# Designing an antibody Fv against an archaeal MoaD/ThiS family protein

A loop tyrosine stands out among the lysines and arginines of this site on the MoaD/ThiS family protein from a Thermoprotei archaeon. It lies near a strongly basic helix, and the starting antibody reaches both with its third heavy-chain loop, CDR-H3. All structures and binding changes here come from computation, with nothing measured.

Target: MKVNVYFYGVLKKFAGYSHIEVEVEENTSIKKLVRAVIKKINKADFAERFYDRNRDFVKPDIVVLINDKDINLLEGEKTIIKEGNKIVFIPSIHGG

Starting Fv: VH: EVQLVQSGAEVKKPGDSLKISCKGSGYDFTNSWIGWVRQKPGKGLEWMGIINIYYSSTRYSPSSLGQVSISVDKSISTAYLQWSSLKASDTAMYYCARDSDDNPYIITSDDLDYWGQGTLVTVSS VL: QSVLTQPPSVSAAPGQKVTISCSGSNSSWATEDISWYQQLPETAPKLLIYENKKLASGIPDRFSGSKSGTSATLGITGLQTGDEADYYCGTYDDDSYGYVFGTGTKVTVL

This is the structural model for those sequences.
Amino acid sequence: MKVNVYFYGVLKKFAGYSHIEVEVEENTSIKKLVRAVIKKINKADFAERFYDRNRDFVKPDIVVLINDKDINLLEGEKTIIKEGNKIVFIPSIHGG
Amino acid sequence: EVQLVQSGAEVKKPGDSLKISCKGSGYDFTNSWIGWVRQKPGKGLEWMGIINIYYSSTRYSPSSLGQVSISVDKSISTAYLQWSSLKASDTAMYYCARDSDDNPYIITSDDLDYWGQGTLVTVSS
Amino acid sequence: QSVLTQPPSVSAAPGQKVTISCSGSNSSWATEDISWYQQLPETAPKLLIYENKKLASGIPDRFSGSKSGTSATLGITGLQTGDEADYYCGTYDDDSYGYVFGTGTKVTVL
Repeated sequence: MKVNVYFYGVLKKFAGYSHIEVEVEENTSIKKLVRAVIKKINKADFAERFYDRNRDFVKPDIVVLINDKDINLLEGEKTIIKEGNKIVFIPSIHGG
Repeated sequence: EVQLVQSGAEVKKPGDSLKISCKGSGYDFTNSWIGWVRQKPGKGLEWMGIINIYYSSTRYSPSSLGQVSISVDKSISTAYLQWSSLKASDTAMYYCARDSDDNPYIITSDDLDYWGQGTLVTVSS
Repeated sequence: QSVLTQPPSVSAAPGQKVTISCSGSNSSWATEDISWYQQLPETAPKLLIYENKKLASGIPDRFSGSKSGTSATLGITGLQTGDEADYYCGTYDDDSYGYVFGTGTKVTVL
């Protein structure tokens, strides 16, 4: 199945795209999608900014939306995604 | 072609140190992972740990943590499993295996698609 | 400790079908992929199935895999004497940040 992934802020720069389409299996969790995104971008500096190896998920400062809903209002990292879902990654904006 | 060639069989005594090796060839070794799997006589497969070669970072199973050391020498495409003091209960076949994913940035690459021939370690007094 | 449980053994005559179950005690495995490994006598294991149902390179399609929740099944149709081996499921375990093999199943060809 195919899902649409959007990067905001500094993540656009590191990814080299504002948007990608990712192909994953049926019944894939958002956690597995994060792994698939890292594999598709395949850049060390993107992975460094985006991924927390200690958590096996996104950096703590990155908000994850599925169809405009924060995953913390869903099943968190284990939330199952569906074909055509809009996935959004928003990094924290720090003034310093 | 992908190959993992392990060092030869070892016969040791309790208290001996040991370092066994696993040399990878035919693929991009540096952007890969090597896992270690133990099989005690007559028993099933037991995952011991894995090394991310790009970062030289390791993870261990609870039973292996503090008991063995996993390391790599990137310059010769070789991973190692090492004991400082062997026990009789360390008698087993030890396999190295490559993670099927050639992406070094994630920690959860899981399939072990190519396996070494195994190194039999016998520890007896 | 989390365990992937398999039956200790299954058997069938040549040409028949066998199935091997793999059941996880950790509910977090419902979202992880299951792999299957074959270990012929006196040999290193080899990958049969990855991503729940995909055949590894060179594996004939008489091997099949499926997964539902934390349970997975390996199927072998057209059983041959060369299929007599030990079979292991495996998955990533999120709790330990490590990999886990199933308890193993010996397939005997009668």

Numbering runs sequentially along each chain, without an antibody numbering scheme. Binder residues are marked VH or VL, and unmarked residues are the target's.

At the start, VH Y105, VH I106 and VH I107 lie across a surface running from R35 to D56, and the backbone of VH I107 hydrogen bonds to that tyrosine, Y51. Acidic binder residues pair with K31, K32, R35 and K39. Each variant is compared with the parent sequence, meaning the best design so far, and its substitutions carry forward only if it does better.

1. VH Y105D with VH I107L is predicted to be very harmful. In the parent sequence, VH Y105 rests against N42, K43, A44 and A47, while VH I107 lies on R53 and D56. The variant cannot be placed reliably on the target. Replacing a broad ring with a small charged group probably costs packing, though the leucine may contribute.

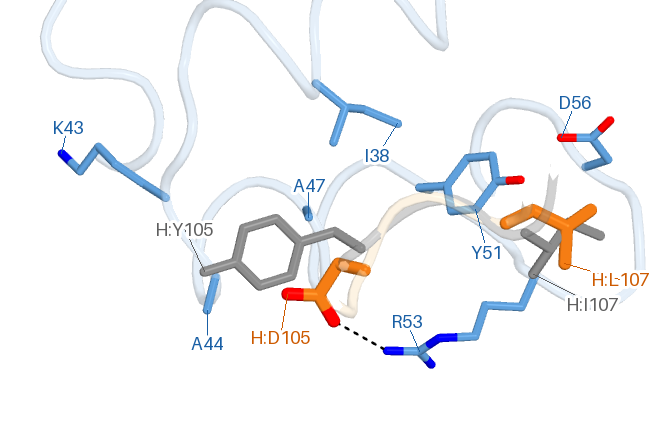
VH Y105D and VH I107L near target A44, A47, Y51 and R53, with old side chains gray, new ones orange and target residues blue. Throughout, dashed lines are the polar contacts of just the one model drawn; the text goes by what most predictions agree on, which may be fewer bonds.

2. The pairing of VH I106S and VL Y92R is predicted to be strongly deleterious. VH I106 nestles among R35, I38, K39 and Y51, whereas VL Y92 only grazes R35 and D56. No dependable complex emerges. Serine is plausibly too small and polar for that niche, and the added arginine could repel R35.

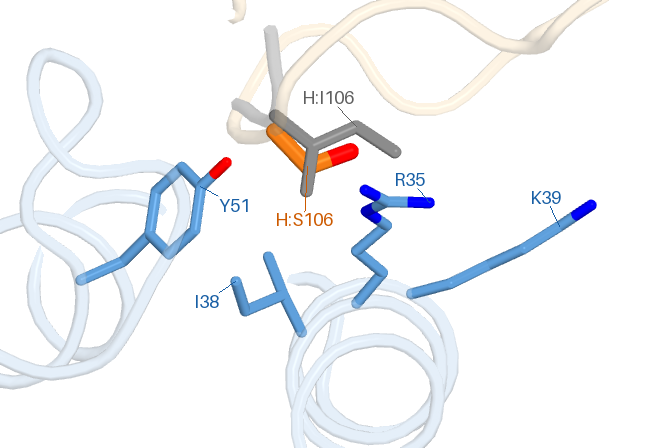
VH I106S with target R35, I38, K39 and Y51.

3. Combining VH D101W, VH I106L, VH T108P and VL Y92Q is predicted to be harmful. Tryptophan cannot keep the salt bridge from VH D101 to K39, and proline may constrain the loop where VH T108 meets R35. The bound arrangement is uncertain, so neither these substitutions nor the leucine and glutamine can be judged separately.

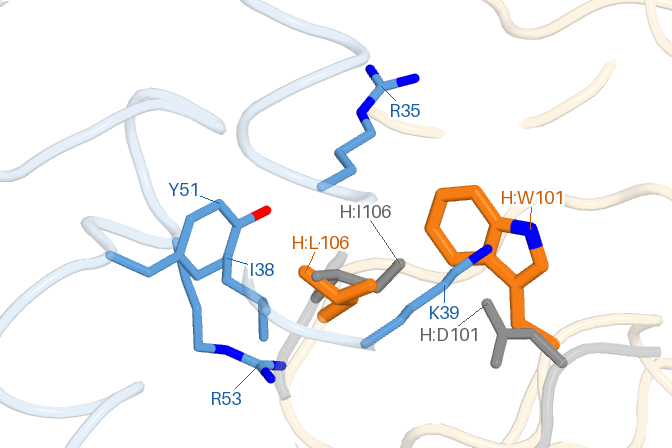
VH I106L and VH D101W with target R35, I38, K39 and Y51.

4. A variant carrying VH N103I and VH I107E is predicted to be deleterious. The glutamate gains a salt bridge to R53 but stops packing against D56, and the isoleucine touches N42 without the former hydrogen bond. VL E32 also switches from R35 to K32, which VL D33 releases. The new charge pairs apparently do not repay the losses.

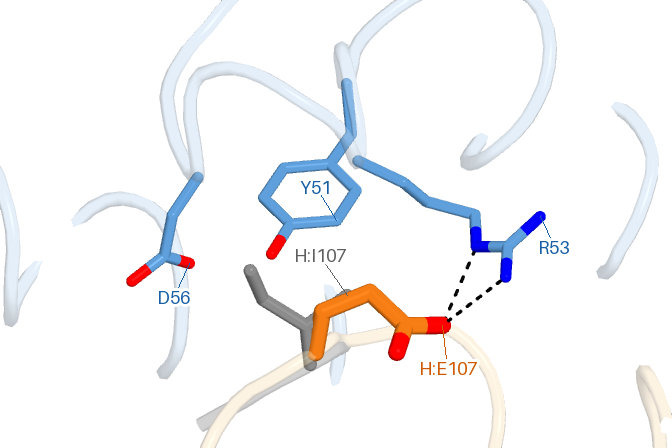
VH I107E with target Y51, R53 and D56.

5. Together, VH D101F, VH Y105H, VH I107V and VL Y97W are predicted to be very harmful. They remove the acid facing K39, shrink the residues lying on A47 and D56, and replace a tyrosine bonded to the N54 backbone. With no trustworthy placement of the variant, the cause stays unresolved.

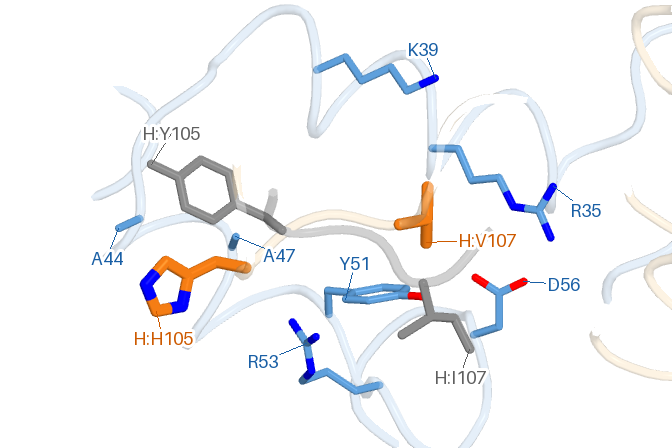
VH Y105H and VH I107V with target A44, A47, Y51 and R53.

6. The set VH Y54K, VH I106F, VL E32R and VL D94F is predicted to be strongly deleterious. VL E32 and VL D94 pair with R35 and K31 in the parent sequence, while VH Y54 only brushes A44. The new contacts cannot be read with confidence. A more positive binder probably suits this basic helix poorly, and phenylalanine may crowd the space beside I38.

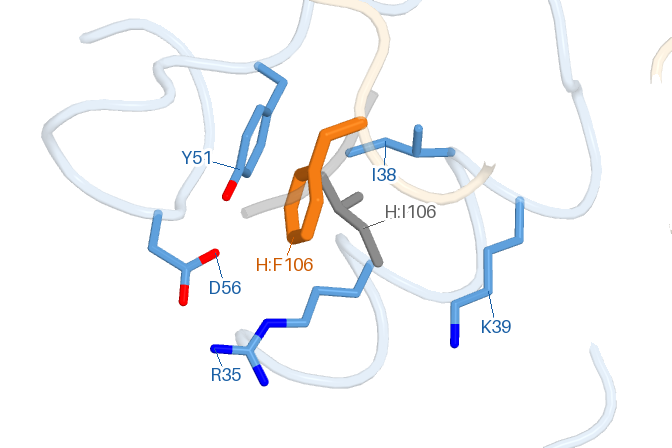
VH I106F with target R35, I38, K39 and Y51.

7. VH I107V with VL D33F is predicted to be beneficial, and this becomes the parent sequence. Valine keeps the isoleucine's contacts and adds packing against Y51. Phenylalanine gives up a salt bridge to K32 but lies against E25, where the aspartate brought like charges together. VL E51 also ceases to crowd E25, VL E32 moves from R35 to K32, and VL T31 and VL Y97 gain hydrogen bonds to K32 and K31, respectively. Less repulsion and a snugger fit are both plausible reasons.

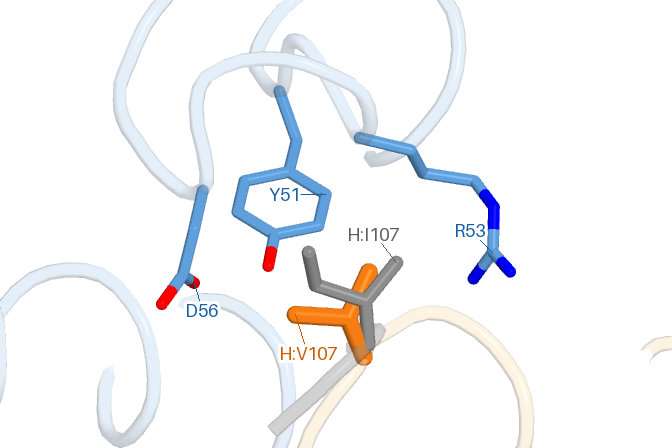
VH I107V with target Y51, R53 and D56.

8. Introducing VL T31K and VL Y97Q is predicted to be harmful. VL Y97 hydrogen bonds to K31 and D56 and packs against the latter, which glutamine scarcely reaches. The lysine holds K32 through a backbone hydrogen bond and touches I80, while VH T108 loses R35. Losing the tyrosine's contacts may outweigh the gains, including a salt bridge from VL D94 to K31.

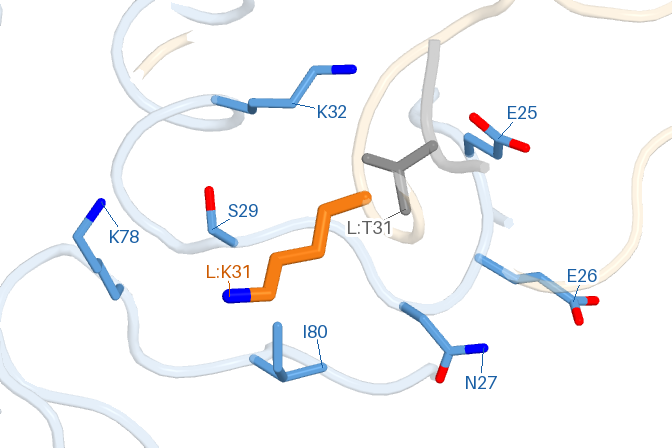
VL T31K with target N27, K32 and I80.

9. The neighbouring substitutions VH V107T and VH T108S are predicted to be deleterious. Serine still rests on R35, but threonine exchanges packing against Y51 and D56 for another hydrogen bond to Y51. VH I106 also loses R35, and VL Y97 loses its bond to D56. Since threonine is shaped much like valine, its polarity is a reasonable suspect.

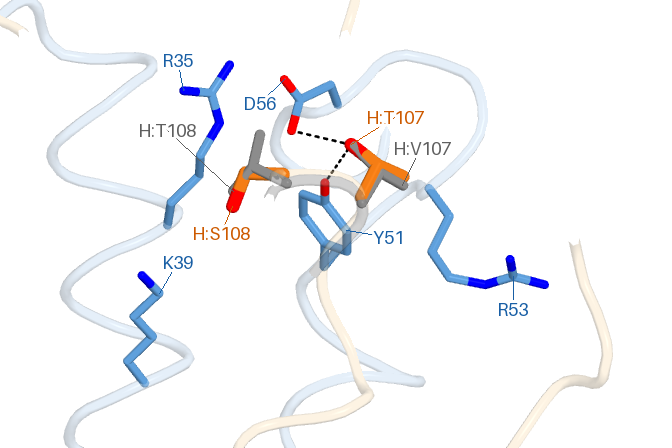
VH V107T and VH T108S with target R35, Y51, R53 and D56.

10. With VL F33Y as its partner, VH V107T gives a variant whose changes are predicted to be harmful. Tyrosine lies on E25 as phenylalanine does. Threonine hydrogen bonds to Y51 and D56 instead of packing against them, and VH I106 again loses R35. The repetition suggests that nonpolar contact is worth more here than extra hydrogen bonds.

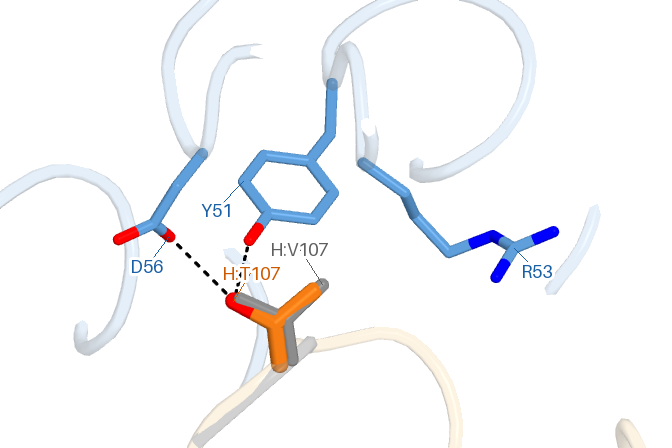
VH V107T with target Y51, R53 and D56.

11. VH Y105V plus VH T108Y is predicted to be very harmful. No reliable bound structure results. Valine probably cannot span the surface from N42 to A47 that VH Y105 covers, and a tyrosine may be too bulky where VH T108 meets R35.

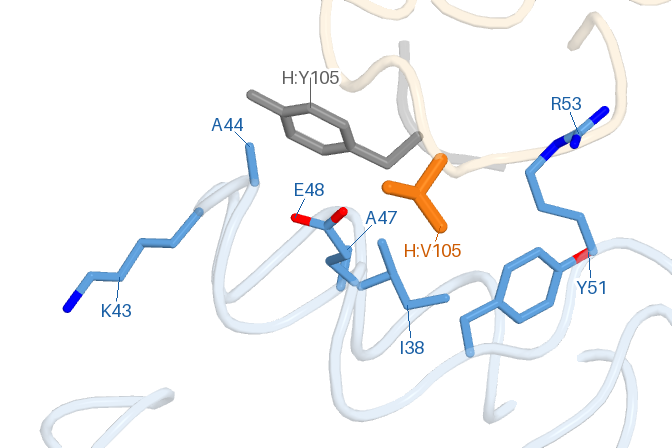
VH Y105V with target I38, K43, A44 and A47.

12. The combination of VH S57E and VH D101N is predicted to be helpful, and both are kept. In CDR-H2, glutamate turns the serine's hydrogen bond to R53 into a salt bridge. Asparagine gives up the aspartate's bridge to K39 and hardly contacts it. That bridge thus seems dispensable, at least when R53 gains an acidic partner.

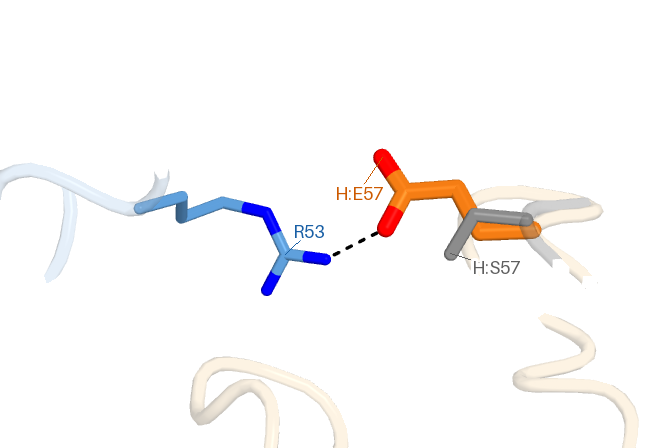
VH S57E with target R53.

13. Making VH Y54F, VH D102P, VH N103D and VL F33D together is predicted to be strongly deleterious. VH N103 hydrogen bonds to N42 and the I38 backbone, whereas aspartate only skims them. VL D33 regains K32 but again sits close to the like charge of E25. Either could explain the decline. VH F54 and VH P102 make no lasting contact, although proline could alter the loop.

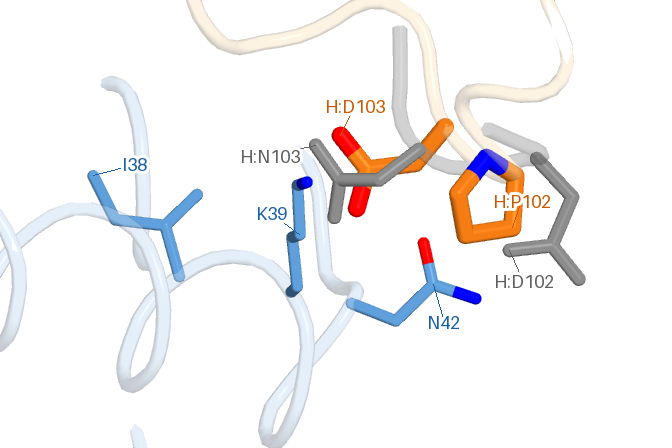
VH N103D and VH D102P with target I38, K39 and N42.

14. The set VH T108S, VL S28N, VL T31K and VL L55R is predicted to be beneficial and enters the parent sequence. Serine keeps the contact with R35, lysine retains only the backbone hydrogen bond to K32, and neither VL N28 nor VL R55 steadily touches the target. VH Y105 gains packing against I38, but otherwise the contacts explain little. VH T108S and VL T31K each appear in an earlier, poorer variant, so their context evidently matters.

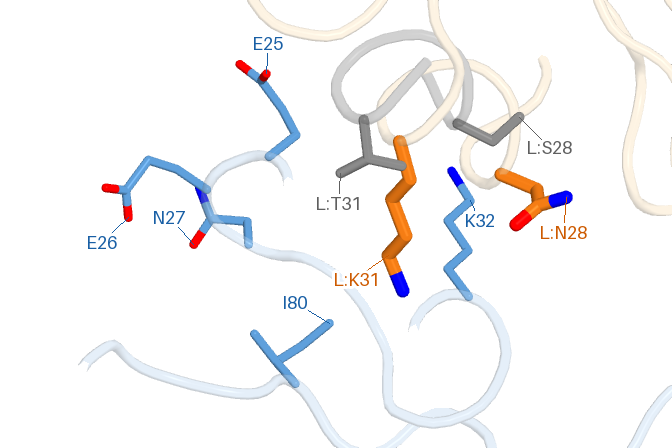
VL T31K and VL S28N with target N27, K32 and I80.

15. Jointly, VH E57Y, VH V107T, VL K31H and VL F33D are predicted to be very harmful. Tyrosine touches R53 without the salt bridge, threonine again trades packing for hydrogen bonds, and aspartate faces E25 with no bridge to K32. Histidine adds contacts with N27 and I80, and VL N28 reaches K78, but these apparently fail to compensate. VH Y105 and VL Y97 also lose their hydrogen bonds to R53 and K31, respectively.

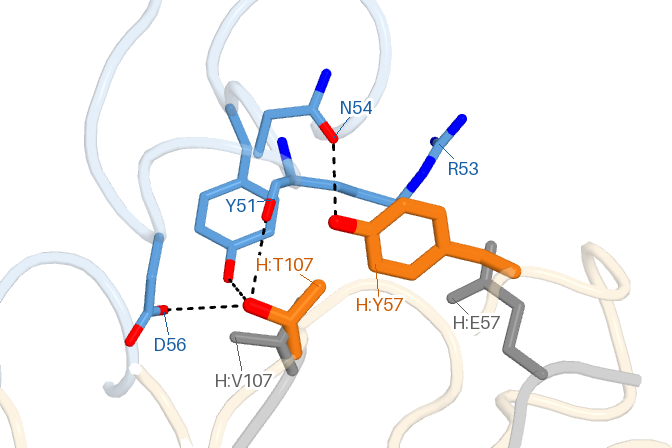
VH V107T and VH E57Y with target Y51, R53, N54 and D56.

The best design overall is variant 14, carrying S57E, D101N, I107V and T108S in VH, and S28N, T31K, D33F and L55R in VL. It is predicted to bind far better than the starting Fv, with moderate confidence in the modelled interface.

Final Fv: VH: EVQLVQSGAEVKKPGDSLKISCKGSGYDFTNSWIGWVRQKPGKGLEWMGIINIYYSETRYSPSSLGQVSISVDKSISTAYLQWSSLKASDTAMYYCARDSNDNPYIVSSDDLDYWGQGTLVTVSS VL: QSVLTQPPSVSAAPGQKVTISCSGSNSNWAKEFISWYQQLPETAPKLLIYENKKRASGIPDRFSGSKSGTSATLGITGLQTGDEADYYCGTYDDDSYGYVFGTGTKVTVL

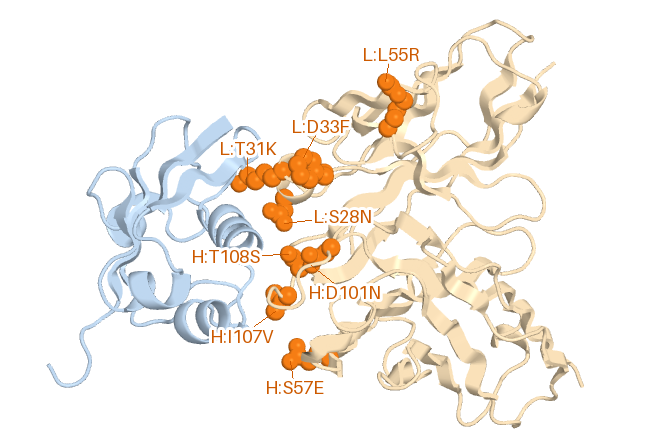
The final complex, with the target pale blue, the binder pale orange and side chains that differ from the start as orange spheres.

The predictions favor a largely nonpolar CDR-H3 core: tyrosine at VH 105 against I38, A44 and A47, isoleucine at VH 106 along the basic helix, and valine at VH 107 against Y51. Flanking it, they favor asparagine at VH 103 to bond with N42 and a small residue at VH 108 beside R35. At the rim, they favor an acid at VH 57 for R53, acids at VL 32 and VL 94 for K32 and R35, phenylalanine at VL 33 against E25, and tyrosine at VL 97 between K31 and D56.

Because substitutions always come in groups, each preference is an inference. On that footing, the predictions argue against shrinking VH 105, reshaping VH 106, making VH 107 polar, or placing an acid at VL 33, where this mostly basic site presents a negative charge of its own.